Substitutions in a minibinder against a BolA family regulator

The target was a BolA family transcriptional regulator from a Pseudomonadota bacterium.

Target sequence: MSNAEGAMTIEDQIKQAIESQVPDSTAEVGGDGRHFEIQVVSPVFEGKRTLEKQRIVYAALSELMAGSNAPVHAIARLDTLVPE

Starting binder: QSAVERLLEMLENTSSEEALREAIKSLVNIPNKDDYATVLRALAKQVAKLSEKERERLFAFFYREMRKKGFSREAAEQKLAQFMFFVELAKNQ

Here is the predicted structure of the unmutated complex.
Amino acid sequence: MSNAEGAMTIEDQIKQAIESQVPDSTAEVGGDGRHFEIQVVSPVFEGKRTLEKQRIVYAALSELMAGSNAPVHAIARLDTLVPE
Amino acid sequence: QSAVERLLEMLENTSSEEALREAIKSLVNIPNKDDYATVLRALAKQVAKLSEKERERLFAFFYREMRKKGFSREAAEQKLAQFMFFVELAKNQ
């Protein structure tokens, strides 16, 4: 991390939180700084139903979404994909 | 006072299951995603105060309302996942 980039963006924090807690995952994060669009690729999603896959990712985001002033207000889109 | 502001005010003043079902019906029709998220979080705070059985009934109701609105099974499940998550967050506050 360079001196000019000492603080992580919210998008980078989301990516790091997901990749550290969801096994063998890669996360791509976009959005408008308040509502985020997320794509997560992980073998953990194989054979699972949509609700279960969603909850796996949300569990990783708890700290970033907790409270009325949370840096992540909402997830606008969450795609949970199995690796090709 | 907007319909969203009236809904938020109602949510502050009640946590009855019946009132929360009405709030869910109203929420499903909110087109603005910022307003939707704000109401969803406020709804979740009230739902968190209910018994487990009451919460389960409201989760099932939420899913059915999303499906009635025309969302696919997958899309309705995605919306339900976020609702359940905000309820869990509210239970821990």

All structures and binding effects here came from computation rather than experiment.

The first candidate was R41L, in the binder's third helix. Arg41 lay against the target's His73 and hydrogen bonded to the backbone of Met65, Gly67, Val72 and His73. When R41L was introduced into the baseline (at this point the starting binder), predicted binding declined. Leucine found no lasting contact with the target, probably because it was too short and had no side-chain donor to offer those backbone carbonyls.

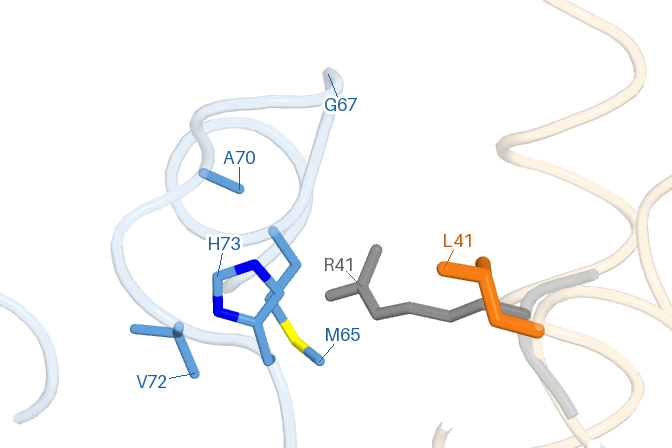
R41L near target Met65, Gly67, Val72 and His73, with the old side chain gray, the new one orange and target residues blue. Throughout, dashed lines are the polar contacts of just the one model drawn; only those that persist from model to model count as bonds in the text.

R41Q replaced the same arginine, and its backbone hydrogen bonds, with a neutral amide. This substitution weakened the modelled affinity. Gln41 only grazed the target's His73, and binder Ala37 lost its contact with that histidine, as it had with leucine. Polarity alone apparently could not make up for the missing reach or charge, and Arg41 stayed.

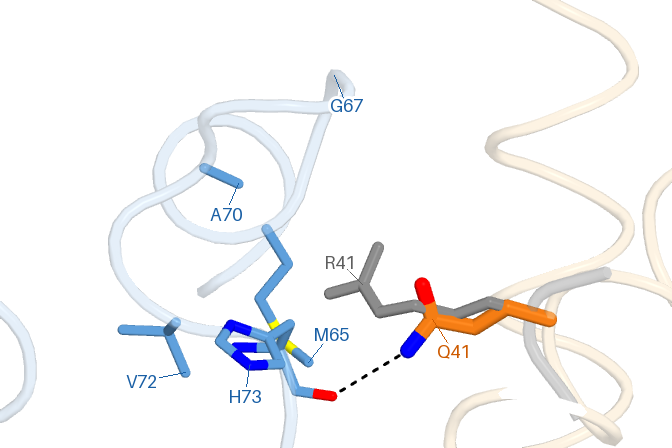
R41Q beside target Met65, Gly67, Val72 and His73.

E74D shortened an acidic side chain in the binder's fifth helix, where Glu74 only brushed the target's Thr50. The variant's computed affinity seemed higher than the baseline's. Asp74 settled against Thr50 and hydrogen bonded to it. With one methylene fewer, the carboxylate was probably better placed and had less freedom to lose on binding. E74D became part of the baseline.

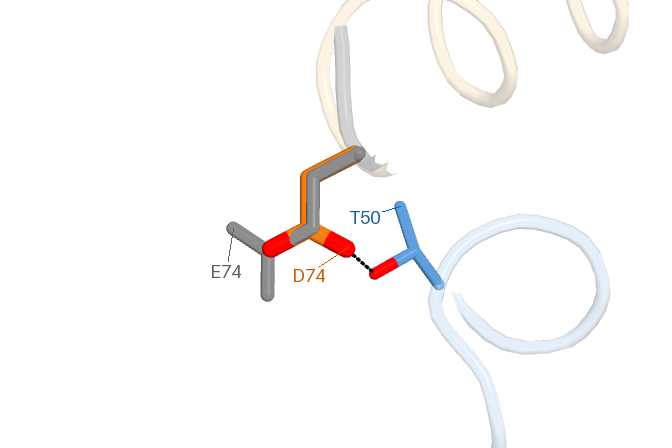
E74D next to target Thr50.

K33F put an aromatic ring in the third helix, where Lys33 rested against the target's His35. The model suggested that K33F left affinity higher than before. Phe33 kept His35 and also reached the target's Ala74, Ile75 and Ala76, a nonpolar stretch of loop that likely suited a ring better than a charged amine. Elsewhere, binder Asp34 nestled against target Arg34 and His35, and binder Phe86 met target Ala74. The Ala37 contact with target His73 and the Gln82 hydrogen bond to target Tyr58 disappeared. K33F was carried forward alongside E74D.

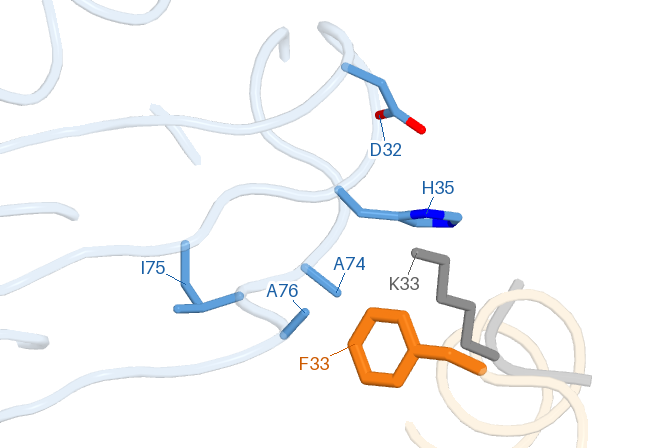
K33F among target His35, Ala74, Ile75 and Ala76.

Q93N changed the binder's C-terminal residue, which had only glancing contact with the target's Ala66 and Gly67. For Q93N, predicted binding was steady. The shorter asparagine made no persistent contact, suggesting that the glutamine had contributed little. As with any tie, the baseline was kept.

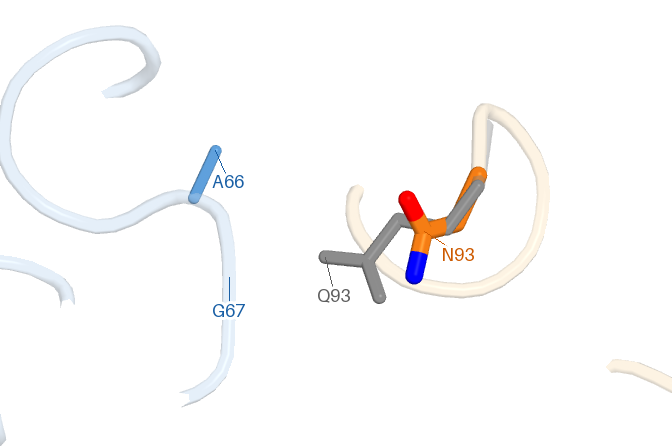
Q93N near target Ala66 and Gly67.

D34E lengthened an acid in the third helix. Binder Asp34 formed a salt bridge with target Arg34 and a hydrogen bond with His35, and leaned on both. With D34E in the baseline, modelled binding held about level. Glutamate reproduced all those interactions, so this target loop seemed able to accommodate a carboxylate at either length.

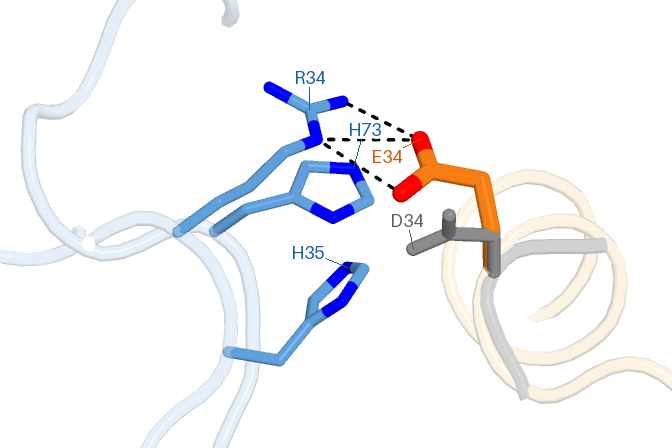
D34E with target Arg34, His35 and His73.

L89I swapped isomers late in the fifth helix, where Leu89 lay across the target's Ser62, Met65 and Ala66. The substitution left predicted affinity much as it was. Isoleucine, which branches closer to the backbone, only skimmed the same residues. A snug fit there was apparently not essential.

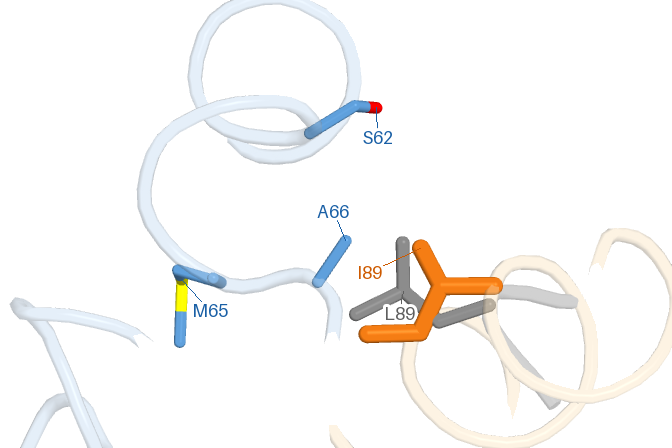
L89I facing target Ser62, Met65 and Ala66.

Q82M removed an amide from the middle of the fifth helix. Gln82 sat against the target's Tyr58 and hydrogen bonded to the backbone of Ile75. The variant's computed affinity appeared the same as the baseline's. Methionine kept the Tyr58 contact but gave up the hydrogen bond, so a nonpolar chain of similar length seemed a fair trade. Binder Asp34 also stopped lying closely against target Arg34, though their salt bridge survived.

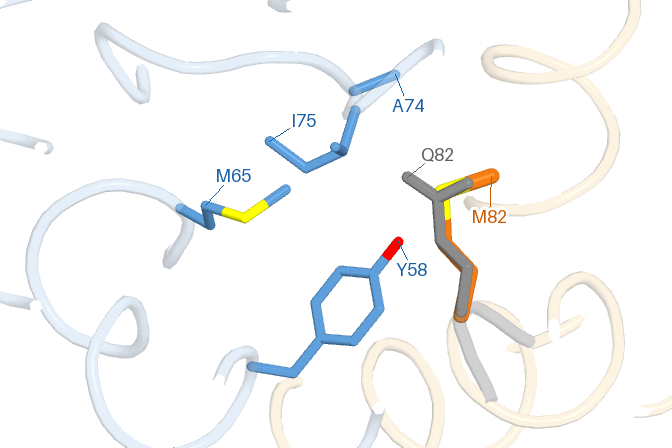
Q82M with target Tyr58, Met65, Ala74 and Ile75.

Q78R placed a long, positive side chain one turn earlier, where binder Gln78 rested on the target's Gln54. The model put affinity about where it had been. Arg78 kept that contact, hydrogen bonded to the backbone of target Leu78 and formed a salt bridge with Asp79. The cost of desolvating and ordering an arginine may have cancelled what these bonds offered, and Gln78 stayed.

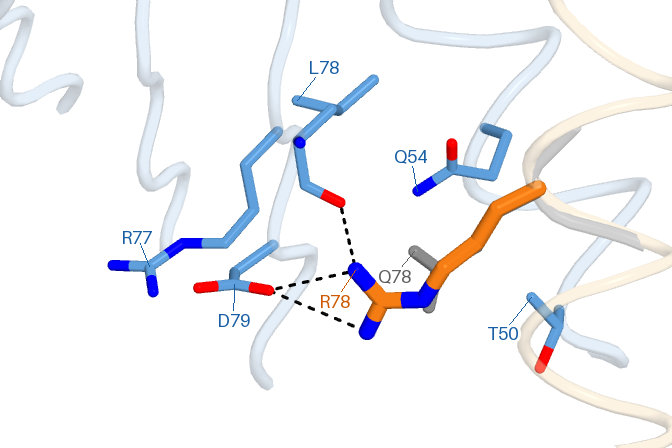
Q78R with target Gln54, Leu78 and Asp79.

Q82N kept the amide but shortened Gln82, the residue spanning the target's Tyr58 and the Ile75 backbone. For Q82N, predicted binding was much lower. Asparagine touched Tyr58 and hydrogen bonded to it, but no longer bonded to Ile75. Binder Arg41 also lost its bond to target Val72, and Phe86 its contact with target Ala74. Since methionine had done without the Ile75 bond, that loss alone was an unlikely explanation. More plausibly, a short polar residue filled the space poorly and unsettled the fit against the neighboring target loop.

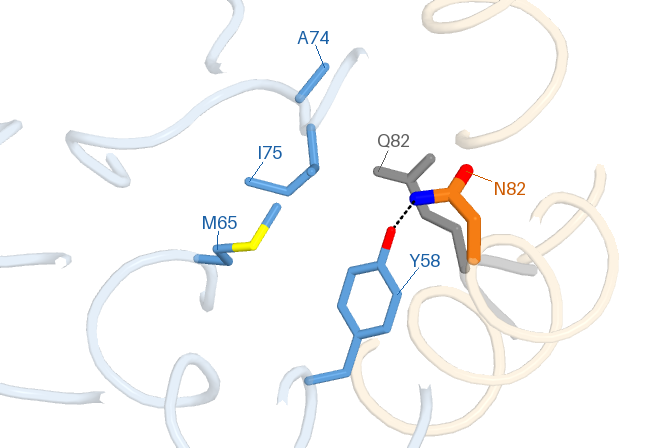
Q82N with target Tyr58, Met65, Ala74 and Ile75.

K25R exchanged basic residues in the binder's second helix, where Lys25 had no regular contact with the target. When it was introduced, computed binding held steady. Arginine did not engage the target either, as might be expected for a conservative change away from the interface.

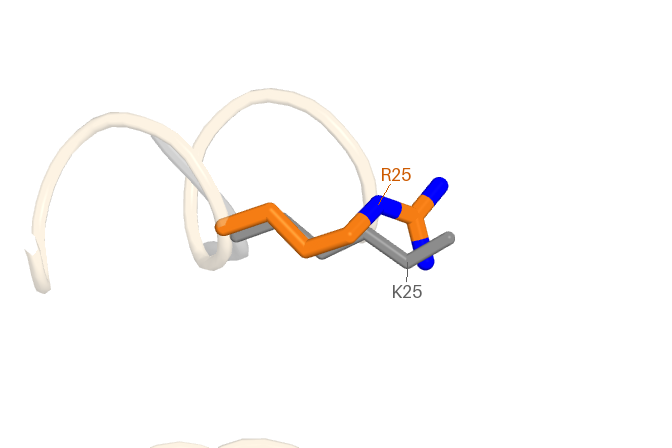
K25R, with no target residue close enough to be drawn.

R41K returned to Arg41, which in the current baseline lay against the target's His73 and bonded to the backbone of Met65, Val72 and His73. This substitution left modelled affinity essentially unchanged. Lysine kept both the contact and the backbone bond with His73, while dropping the other bonds. Set beside leucine and glutamine, it suggested that a long, positive donor reaching His73 mattered more than arginine's full network.

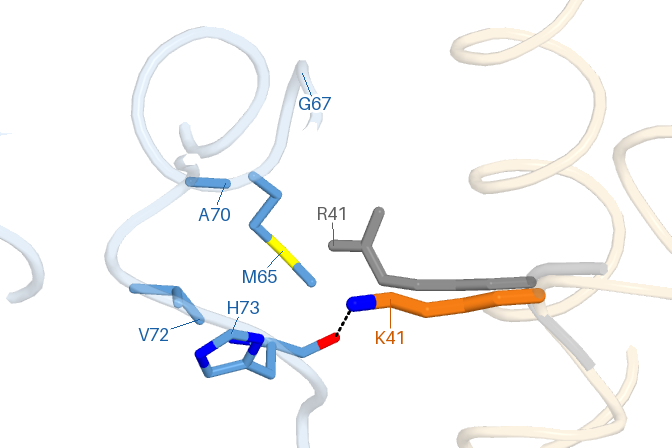
R41K beside target Met65, Val72 and His73.

E77K reversed a charge in the fifth helix. Binder Glu77 formed a salt bridge with the target's Arg49, touched Thr50 and Leu51, and hydrogen bonded to the Leu51 backbone. The variant's predicted affinity seemed no different from the baseline's. Lysine lost both polar interactions but still lay along Thr50 and Leu51. Binder Gln82 gained contact with target Ile75, while Asp74 eased away from target Thr50 and Ala81 from Tyr58. The salt bridge was perhaps worth little in competition with water.

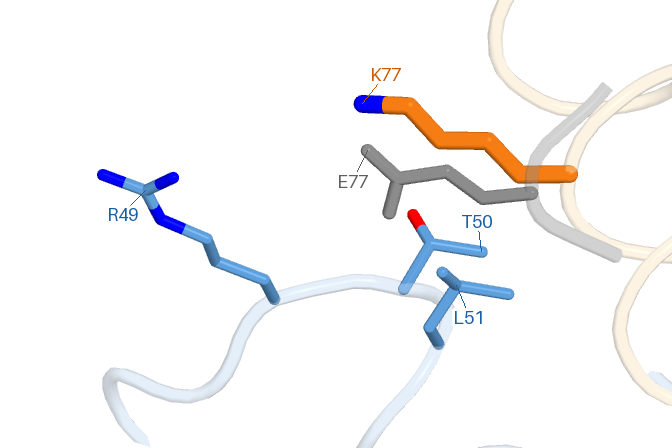
E77K with target Arg49, Thr50 and Leu51.

D34F put a ring in place of binder Asp34, the partner of the target's Arg34 and His35. The model suggested that affinity stayed where it was. Phenylalanine gave up the salt bridge and hydrogen bond and instead lay against the target's His35 and His73. Contact between rings may have compensated for the lost polar interactions.

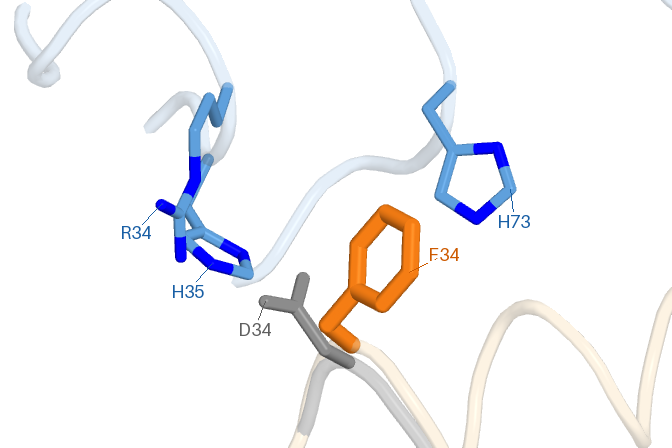
D34F with target Arg34, His35 and His73.

R41E put an acid where Arg41 donated hydrogen bonds to the backbone of the target's Met65, Val72 and His73. For R41E, computed binding was lower. Glutamate made only faint contact with His73, and binder Phe86 came away from target Ala74. A carboxylate cannot donate to backbone carbonyls and would tend to be repelled by them, which fit the pattern at this position.

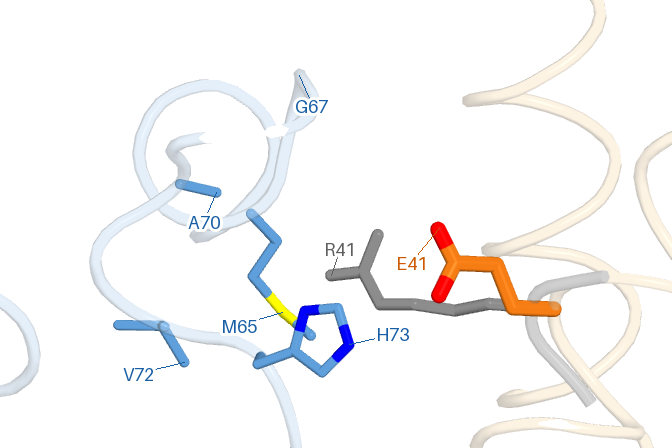
R41E beside target Met65, Val72 and His73.

L89A trimmed Leu89, which covered the target's Ser62, Met65 and Ala66, down to a methyl group. With L89A introduced, predicted binding barely moved. Alanine retained only Ala66, and binder Phe86 lost target Ala74. Together with the isoleucine result, this suggested that position 89 added little, perhaps because the binder's Phe85 already covered Ser62 and Met65.

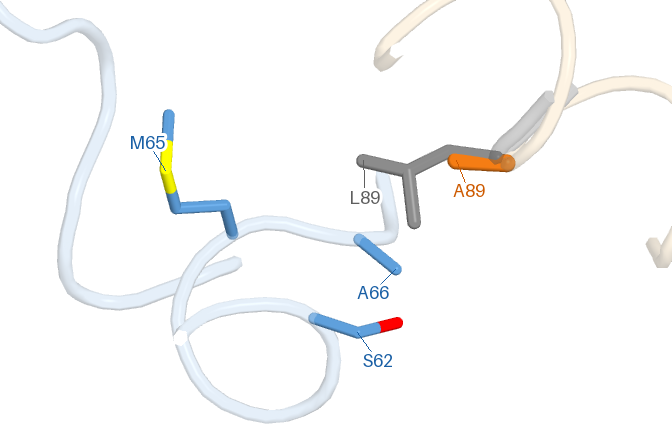
L89A facing target Ser62, Met65 and Ala66.

K91R changed a lysine near the end of the fifth helix that had no sustained contact with the target. The substitution left expected affinity about as it was. Arg91 made no lasting contact either and carried the same charge, so the target presumably saw little difference.

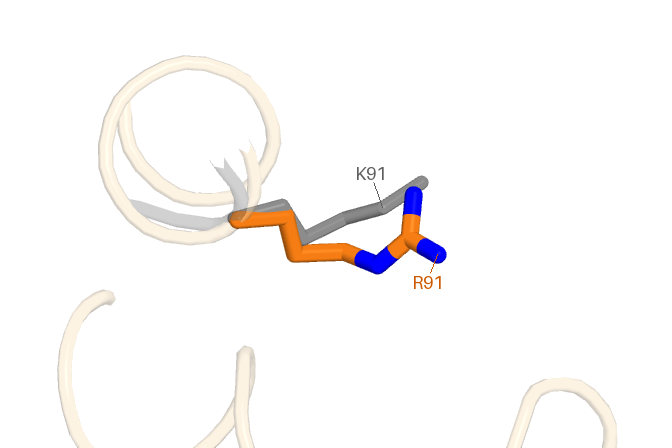
K91R, with no target residue within drawing range.

E77M offered a nonpolar replacement for binder Glu77, which paired with the target's Arg49, touched Thr50 and Leu51, and bonded to the Leu51 backbone. Its modelled affinity appeared to match the baseline's. Like lysine, methionine kept contact with Thr50 and Leu51 without the polar bonds. Binder Gln82 again met target Ile75, while Asp74 loosened against target Thr50 and Leu80 left Leu51. Acidic, basic and neutral residues had all served here, so their shared aliphatic stem may have been what counted.

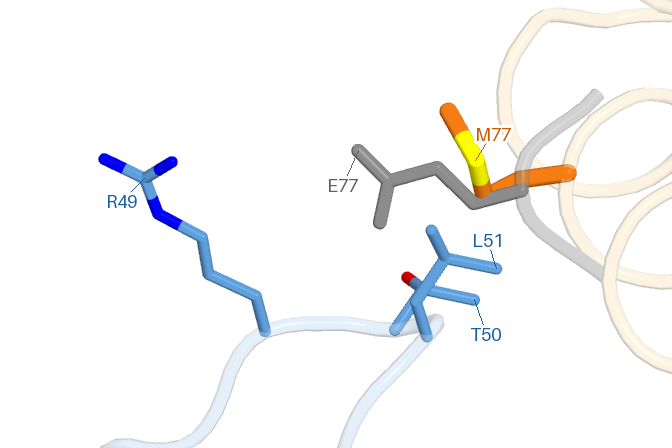
E77M with target Arg49, Thr50 and Leu51.

Q78F introduced a ring where binder Gln78 rested on the target's Gln54. The model suggested that Q78F left affinity far lower than before. Phenylalanine kept Gln54 and spread onto the target's Ile75, Ala76, Arg77 and Leu78. However, binder Asp74 no longer sat closely on target Thr50, and binder Glu77 lost both its contact and its hydrogen bond with Leu51. Because flexible arginine had been tolerated, the rigid ring may have wedged this end of the helix away from the target, although the contacts did not fully explain the size of the drop.

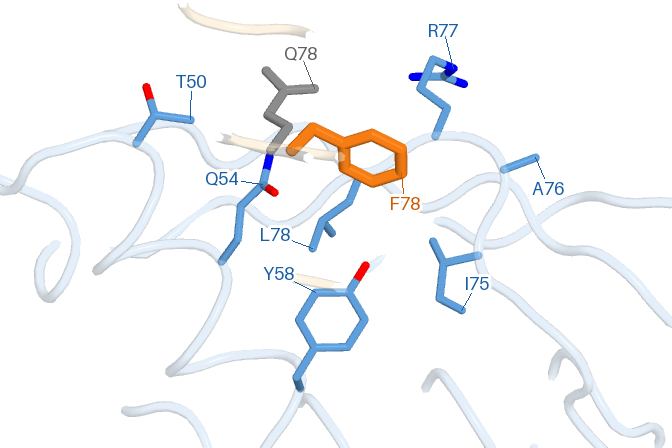
Q78F with target Gln54, Ile75, Ala76, Arg77 and Leu78.

The best design overall was the baseline carrying E74D and K33F. It was predicted to bind far better than the starting binder, and its interface was modelled with confidence.

Final binder: QSAVERLLEMLENTSSEEALREAIKSLVNIPNFDDYATVLRALAKQVAKLSEKERERLFAFFYREMRKKGFSRDAAEQKLAQFMFFVELAKNQ

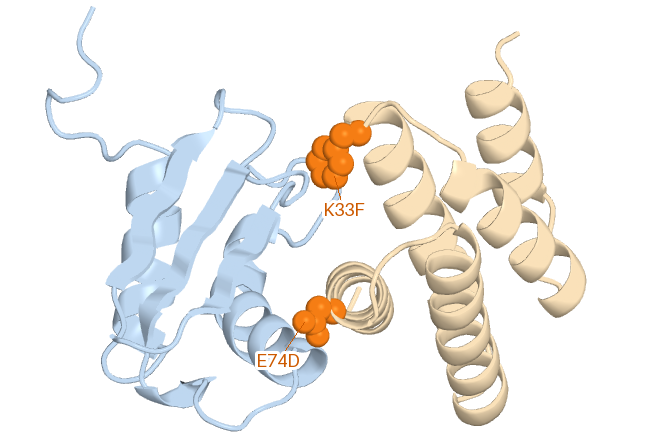
The final complex, with the target pale blue, the binder pale orange and the K33F and E74D side chains as orange spheres.

Taken together, the predictions favored a binder that gripped this target with its third and fifth helices. On the third, they favored an aromatic residue at 33 to cover the target's His35 and the loop from Ala74 to Ala76. They also favored a long, positive hydrogen bond donor at 41, arginine or lysine, to reach the backbone around His73. Leucine, glutamine and glutamate were the residues to avoid there.

On the fifth helix, the predictions favored a short acid at 74 against the target's Thr50. Position 78 took a flexible polar side chain, glutamine or arginine, and position 82 needed the length of glutamine or methionine against target Tyr58. Phenylalanine at 78 and asparagine at 82 caused the largest predicted losses, even though both made new contacts. The binder's Leu80, Ala81, Met84, Phe85 and Phe86 formed a nonpolar face over the target's Leu51, Gln54, Arg55, Tyr58, Ser62, Met65 and Ala74, but they were never varied, so their individual importance remained untested.

Binder positions 34, 77 and 89 touched the target yet tolerated every replacement tried, and conservative changes at 25, 91 and 93 made no clear difference. Neither adding nor removing a salt bridge noticeably shifted predicted binding. The computed gains came from side chains whose size and chemistry matched the patch of target directly in front of them.